A nanobody against thialysine N-epsilon-acetyltransferase

The target was thialysine N-epsilon-acetyltransferase, with this sequence: MASVRIREAKEGDCGDILRLIRELAEFEKLSDQVKISEEALRADGFGDNPFYHCLVAEILPAPGKLLGPCVVGYGIYYFIYSTWKGRTIYLEDIYVMPEYRGQGIGSKIIKKVAEVALDKGCSQFRLAVLDWNQRAMDLYKALGAQDLTEAEGWHFFCFQGEATRKLAGK

The starting nanobody, numbered sequentially along its chain, was: EVKLVESGGGLVQPGGSLRLSCAASGSILRYILMGWYRQTPGKQRDLVADIFRNGKTNYGDSVKGRFTISRDNTKNTVYLQMNSLKPEDTAVYYCYGLDGRLEEYWGQGTQVTVSS

Predicted structure:
């Protein structure tokens, strides 16, 4: 039985992280939306002022087995601020390769994100779920999450790059 | 001590039916989600079906329409009714429970074999 370790990502993990980002996007039928490069992940996550934080799930082979650690899951989070509630952790992505599901890996990632939130004094832990993913929504509700789209009626808007440039007068 | 005990596995011909039971040693209301996974040799465990405490269910694509998960809170038992069984349903079936602290609980497994 291989053991599982959840750890902070290292700069050397960016290749594996990008691979897993693409796998999640394919599962969500959004593969063409992944525009970032491994170099961007490295620069944005491991410089002086990171834009995101990443956890990786490693499978450590049993003693006497041939392969070293294998990265089979990840979670990406960052901090945001609610003017109503203060510090908030936002979970952007969580993914475990299908071959390694059913072993508690996703649960361990969520628990670690919650621990980070408490360590940083966050009052909230937020995430978004695509509307077709009813199982994930049901799980988060069962864990005590409130669906803010239903409860508060927020719409989520985005100015894409060109629209953003126009707003800035460029 | 928390304990999940499966029963009802066995040998069945293609097209047949089996009903698996998972008895919990305590109240199943402690679990936010209970269900069944299955595993064939050399493969990872696959979700078969699960049921939330509020009764909502979810099924793996290969078993939709053939399997039905249900729960009986007074008997602290979750059931998997397996109809129209196929050889590819042959596996060890594990009962699974997830509590509100994200702790996972697994039964010992019960063998289901679908074969002529």
């Amino acid at each position: 039985m291989a053991s599982v370790r959840i750890r902070e990502a290292k700069e050397g993990d960016c290749g594996d992280i990008l691979r897993l980002i693409r796998e999640l996007a394919e599962f969500e039928k959004l593969s063409d939306q992944v525009k970032i490069s491994e170099e961007a992940l490295r620069a944005d996550g491991f410089g002086d002022n990171p834009f995101y934080h990443c956890l990786v799930a490693e499978i450590l082979p049993a003693p006497g087995k041939l392969l070293g650690p294998c990265v089979v899951g990840y979670g990406i989070y960052y901090f945001i601020y609610s003017t109503w509630k203060g510090r908030t952790i936002y979970l952007e992505d969580i993914y475990v390769m299908p071959e390694y599901r059913g072993q508690g890996i996703g649960s361990k990632i969520i628990k670690k994100v919650a621990e980070v939130a408490l360590d940083k004094g966050c009052s909230q832990f937020r995430l978004a779920v695509l509307d077709w993913n009813q199982r994930a929504m049901d799980l988060y509700k069962a864990l005590g999450a409130q669906d803010l789209t239903e409860a508060e009626g927020w719409h989520f808007f985005c100015f894409q790059g060109e629209a953003t440039r126009k707003l800035a007068g460029k | 001590e928390v304990k999940l005990v499966e029963s009802g596995g066995g040998l069945v011909q293609p097209g047949g039916s089996l009903r698996l039971s998972c008895a919990a040693s305590g109240s199943i209301l402690r679990y936010i989600l209970m269900g069944w996974y299955r595993q064939t040799p050399g493969k990872q465990r696959d979700l078969v079906a699960d049921i939330f405490r509020n009764g909502k269910t979810n099924y793996g694509d290969s078993v939709k329409g053939r399997f039905t998960i249900s729960r009986d809170n007074t008997k602290n038992t979750v059931y998997l009714q397996m109809n129209s069984l196929k050889p590819e349903d042959t596996a060890v079936y594990y009962c699974y429970g997830l509590d509100g602290r994200l702790e996972e609980y697994w039964g010992q497994g019960t063998q289901v074999t679908v074969s002529s």

All structures and binding effects described here were predicted by computation, and none was measured in a laboratory.

The first candidate carried Phe52→Trp in CDR2, and was predicted to hold the target more loosely than the starting design. The phenyl ring had rested against the target's Asp138, Leu139 and Ala142. With tryptophan, no reliable binding arrangement emerged, which suggested that this stretch of helix had too little room for the larger indole.

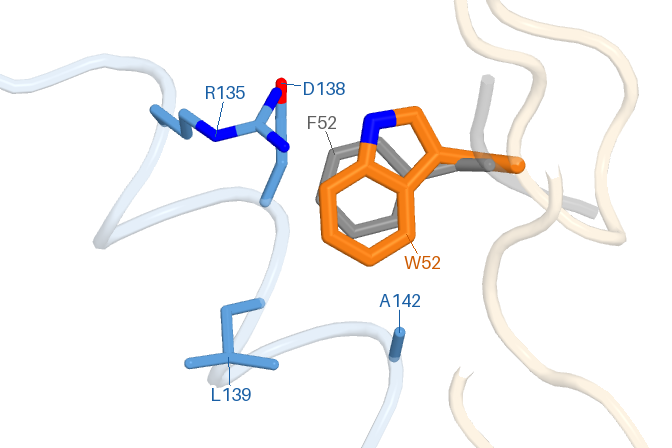
Phe52→Trp beside target Arg135, Asp138, Leu139 and Ala142, with the old side chain gray, the new one orange and target residues blue. Dashes in these pictures mark polar contacts in a single prediction; the description keeps to bonds found in a majority of the models.

Asp50→Asn, also in CDR2, gave what was expected to be a far worse binder. The aspartate had formed a salt bridge with target Arg135, and the variant could not be placed on the target with confidence. Since asparagine has nearly the same shape but no charge, the missing negative charge was the likely cause.

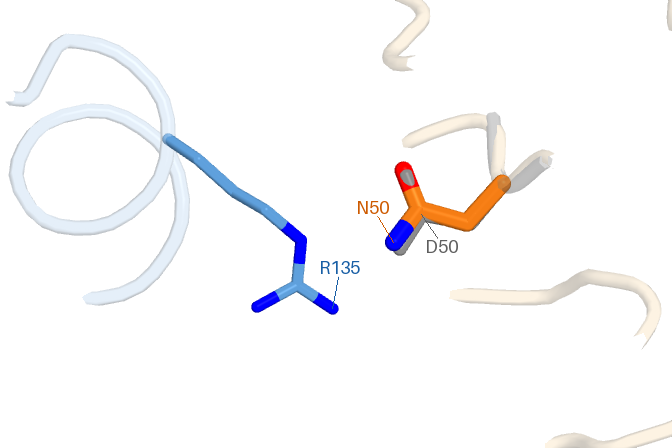
Asp50→Asn near target Arg135, with the variant laid onto the earlier design's pose.

For Leu102→Pro in CDR3, the computed verdict was an equivalent binder. Leucine had packed against target Ile110, Lys111 and Leu143, whereas proline left Ile110 and touched Ser107. Elsewhere, the binder's Leu47 met target Arg135, and its Glu104 packed against target Gly104 and hydrogen-bonded to Ser107. The binder's Tyr37, however, lost target Gly102, and its Gln44 lost a hydrogen bond to target Gln103. These shifts apparently balanced, and the starting design remained the current lead.

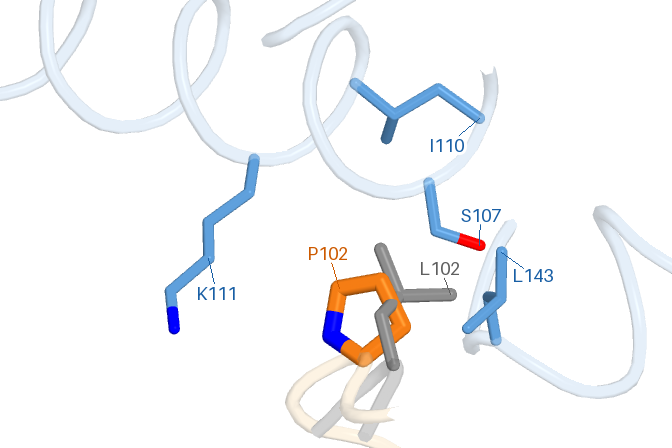
Leu102→Pro among target Ser107, Ile110, Lys111 and Leu143.

Arg53→Val + Leu102→Gln, in CDR2 and CDR3 respectively, strongly disfavored predicted binding. Arg53 had only grazed target Ala142, while Leu102 had lain against Ile110, Lys111 and Leu143. The variant had no dependable pose. A polar amide on that largely hydrophobic patch was a plausible liability, but the two swaps could not be judged separately.

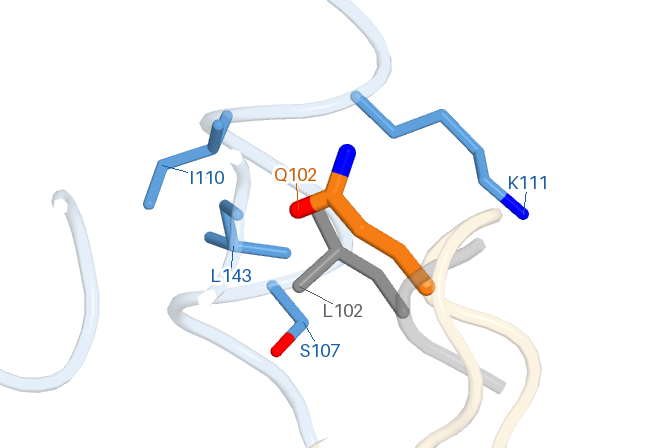
Leu102→Gln with target Ser107, Ile110, Lys111 and Leu143.

After Asp50→Tyr, the modelled hold on the target was much weaker than the current lead's, and no convincing complex formed. Tyrosine removed the charge that had paired with target Arg135 and added a bulky ring. Aromatic rings can stack against arginine, but here that seemed no substitute for the salt bridge.

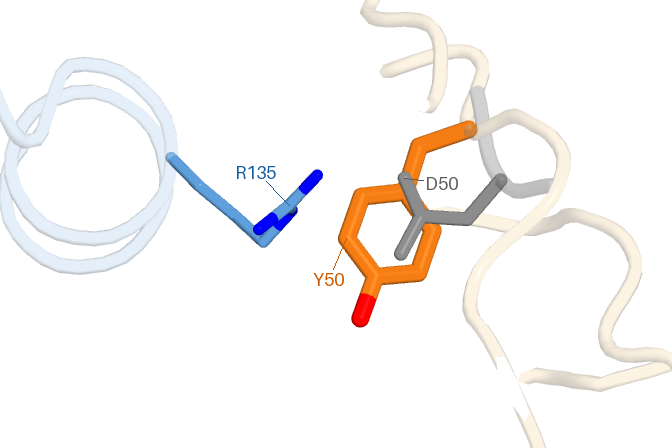
Asp50→Tyr next to target Arg135.

Ile32→Tyr in CDR1 produced a far worse binder in the prediction. Isoleucine had made nonpolar contact with target Ala142 and Leu143, and the tyrosine variant found no well-defined position on the target. The long phenolic side chain was probably too large for a spot where the two proteins already sat close together.

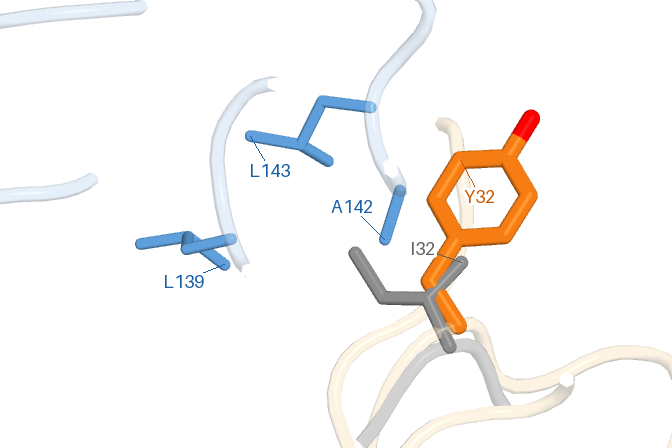
Ile32→Tyr facing target Leu139, Ala142 and Leu143.

The Lys56→Arg candidate, altered in CDR2, was predicted to be about equivalent to the current lead. Lysine had packed against target Asp138 and formed a salt bridge with it. Arginine did both and also reached Gln134, while the binder's Phe52 gained contact with target Arg135. Either positive side chain appeared to serve, and with no clear benefit from the extra packing, lysine stayed.

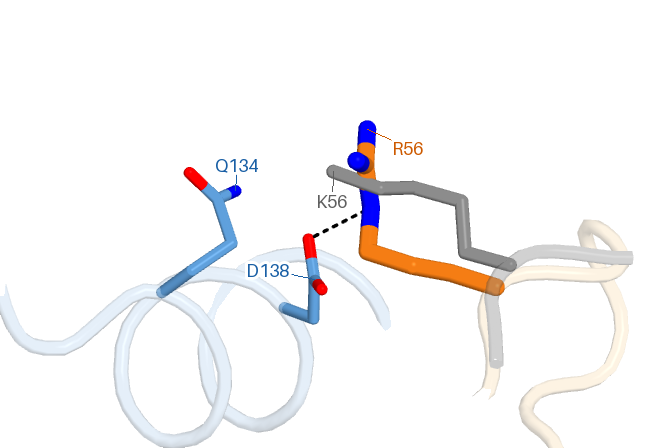
Lys56→Arg alongside target Gln134 and Asp138.

Leu98→Ile in CDR3 favored binding in the model. Leucine had only brushed target Ser107 and Leu139, and isoleucine made no persistent contact with the target at all. The gains lay nearby, where the binder's Tyr96 formed a hydrogen bond to target Arg135 and its Glu104 formed one to Ser107. The effect thus seemed indirect, perhaps because branching near the backbone adjusted how the loop sat. This candidate became the current lead.

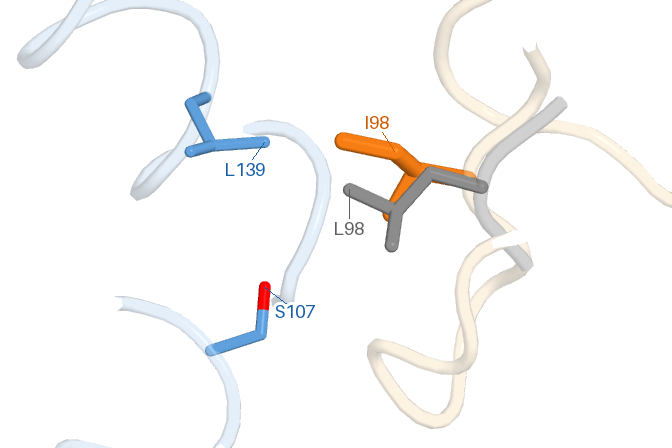
Leu98→Ile near target Ser107 and Leu139.

With Phe52→Tyr + Arg101→Lys, the binder was expected to grip the target far more loosely than the current lead, and its placement became uncertain. Phe52 had covered target Asp138, Leu139 and Ala142, whereas Arg101 in CDR3 had scarcely reached Lys111. An added hydroxyl in a close-fitting site could have been costly, in keeping with the tryptophan result, although the lysine swap might also have contributed.

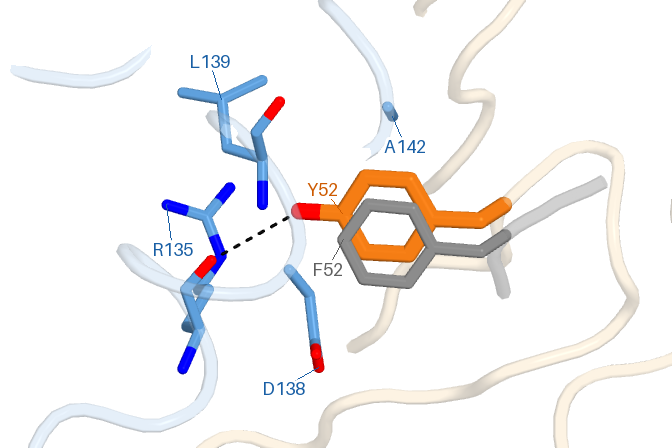
Phe52→Tyr against target Arg135, Asp138, Leu139 and Ala142.

Ile32→Val was probably a neutral change for predicted binding. Valine, shorter by one carbon, kept the contact with target Ala142 and gave up the one with Leu143. Taken with the tyrosine result, this suggested that the position tolerated trimming much better than enlargement. The current lead was unchanged.

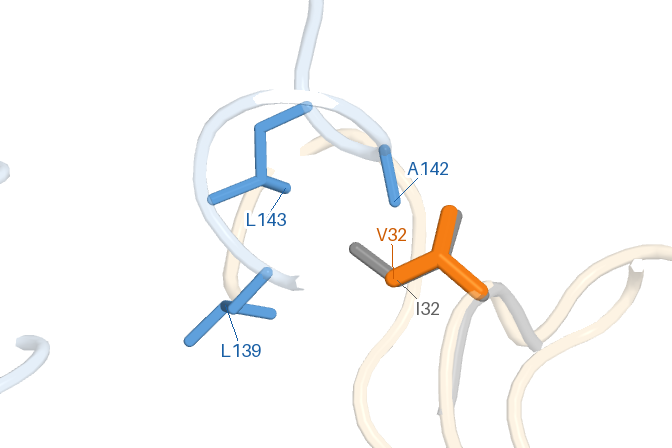
Ile32→Val beside target Leu139, Ala142 and Leu143.

For Ile32→Val + Arg101→Ser, the computed verdict was an improved binder. Valine again touched only target Ala142, and serine, like the arginine before it, made just glancing contact with target Lys111. Because the valine swap alone had been neutral, the gain pointed to Ser101, by itself or in concert with Val32. No new contact explained it, though removing a positive charge near Lys111 may have eased repulsion. Both swaps were carried into the current lead.

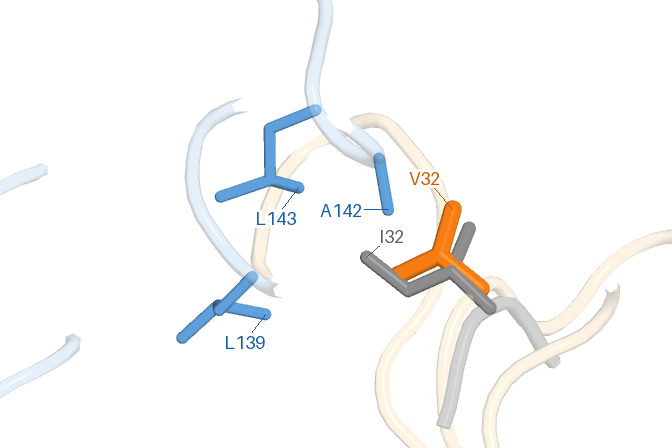
Ile32→Val, from the paired swap, with target Leu139, Ala142 and Leu143.

Asn58→Tyr in CDR2 favored the modelled interaction. Asparagine had touched only target Arg135. Tyrosine packed along Gln134, Arg135 and Asp138, and hydrogen-bonded to both the backbone of Gln134 and the side chain of Asp138. This polar stretch of helix seemed well suited to a residue that could lay a ring against its side chains while offering a hydroxyl. The candidate took over as the current lead.

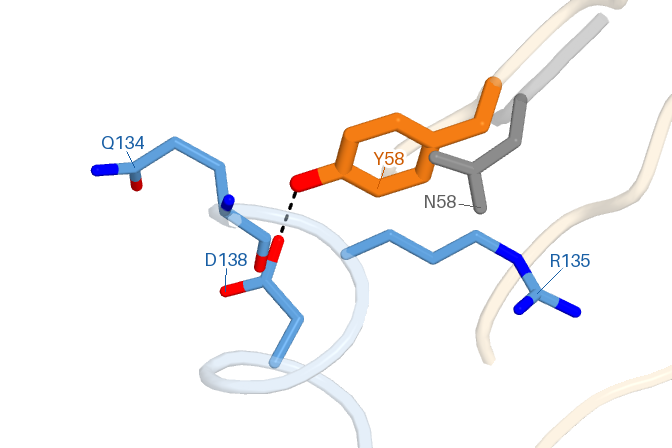
Asn58→Tyr along target Gln134, Arg135 and Asp138.

After Glu103→Asp in CDR3, the binder was predicted to hold on about as tightly as the current lead. The shorter acid preserved the salt bridge to target Lys111, and the backbone of the binder's Ser101 gained a hydrogen bond to that same residue. A flexible lysine could presumably meet a carboxylate at either length. Glutamate was retained.

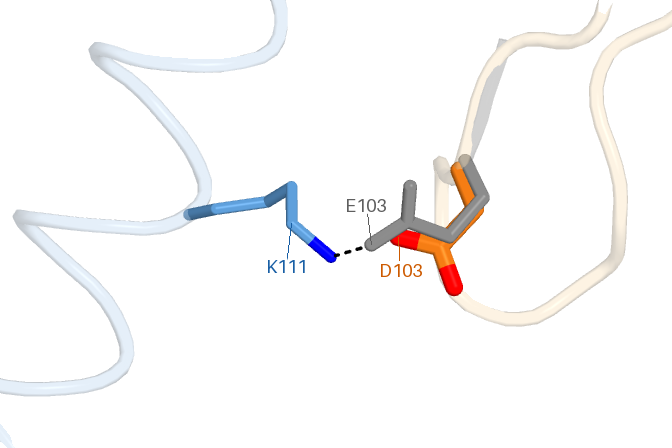
Glu103→Asp next to target Lys111.

Asp50→Ser + Phe52→Tyr made a far worse binder by the computation, with no trustworthy pose. Serine could not reproduce the salt bridge to target Arg135, and tyrosine altered a ring that by then packed against Arg135, Asp138, Leu139 and Ala142. Other replacements at each position had already fared poorly, so either swap or both could have been responsible.

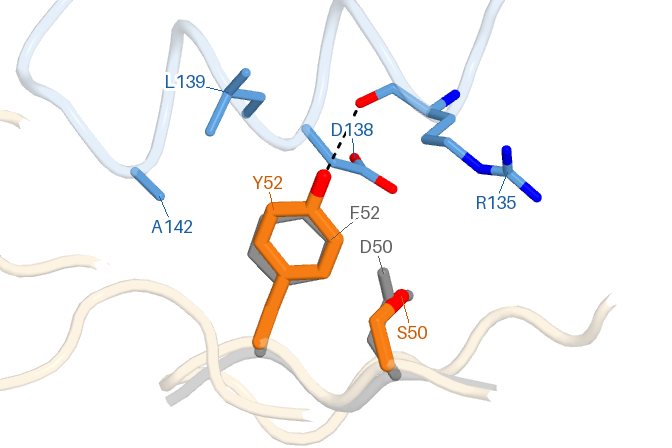
Asp50→Ser + Phe52→Tyr near target Arg135, Asp138, Leu139 and Ala142.

The predicted verdict on Leu102→His was an impaired binder. In the current lead, leucine lay against target Ser107, Ile110, Lys111 and Leu143. Histidine added a hydrogen bond to Ser107 but no longer packed against Lys111. The binder's Ser101 gained a backbone hydrogen bond to Lys111, while its Phe52 lost contact with target Arg135. The new polar bonds apparently did not repay the lost packing and the cost of setting a polar ring against hydrophobic residues, so leucine stayed.

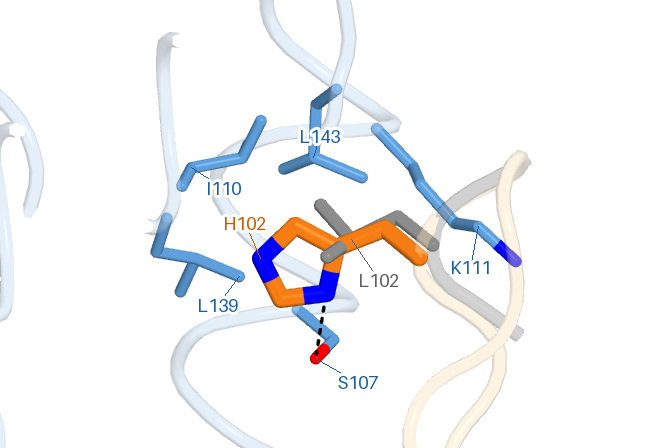
Leu102→His among target Ser107, Ile110, Lys111, Leu139 and Leu143.

The best design overall combined Ile32→Val + Asn58→Tyr + Leu98→Ile + Arg101→Ser. It was predicted to bind far better than the starting nanobody, with a confidently modelled interface.

Its sequence was: EVKLVESGGGLVQPGGSLRLSCAASGSILRYVLMGWYRQTPGKQRDLVADIFRNGKTYYGDSVKGRFTISRDNTKNTVYLQMNSLKPEDTAVYYCYGIDGSLEEYWGQGTQVTVSS

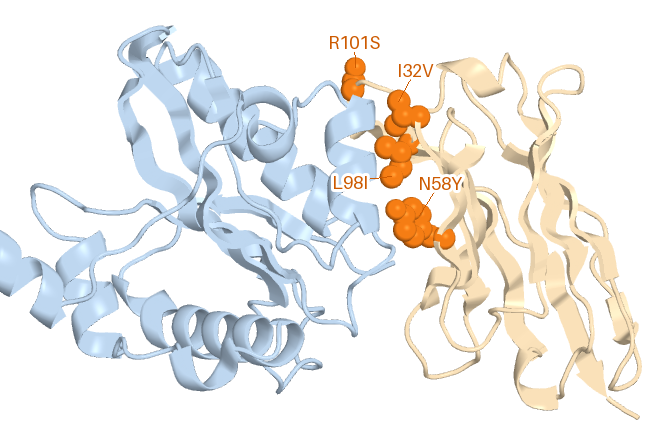
The whole final complex, with the target pale blue, the binder pale orange and the side chains that differ from the start as orange spheres.

Against this target, the predictions favored a binder that matched charges and fitted closely along the helical surface from Gln134 to Leu143. Target Arg135 called for an acid at binder position 50, supported by Leu47 and a hydrogen bond from Tyr96. Target Asp138 paired with lysine or arginine at binder position 56 and with tyrosine at 58. Around target Leu139 and Ala142, the preferred binder residues were phenylalanine at 52 and a compact aliphatic side chain, valine or isoleucine, at 32.

On the target's helix bearing Ser107, Ile110 and Lys111, the predictions favored a nonpolar residue at binder position 102, leucine or proline, and either acid at 103, with the binder's Glu104 bonding to Ser107. Isoleucine at binder position 98 and serine at 101, the latter tested only with Val32, seemed to help with little direct contact. The binder's framework residues Tyr37, Gln44 and Trp106 rested on the target's loop at Pro98, Glu99 and Gly102, but were never varied. The changes to avoid, by these predictions, were removing the charge at binder position 50, placing larger aromatic rings at 32 or 52, and putting a polar side chain at 102.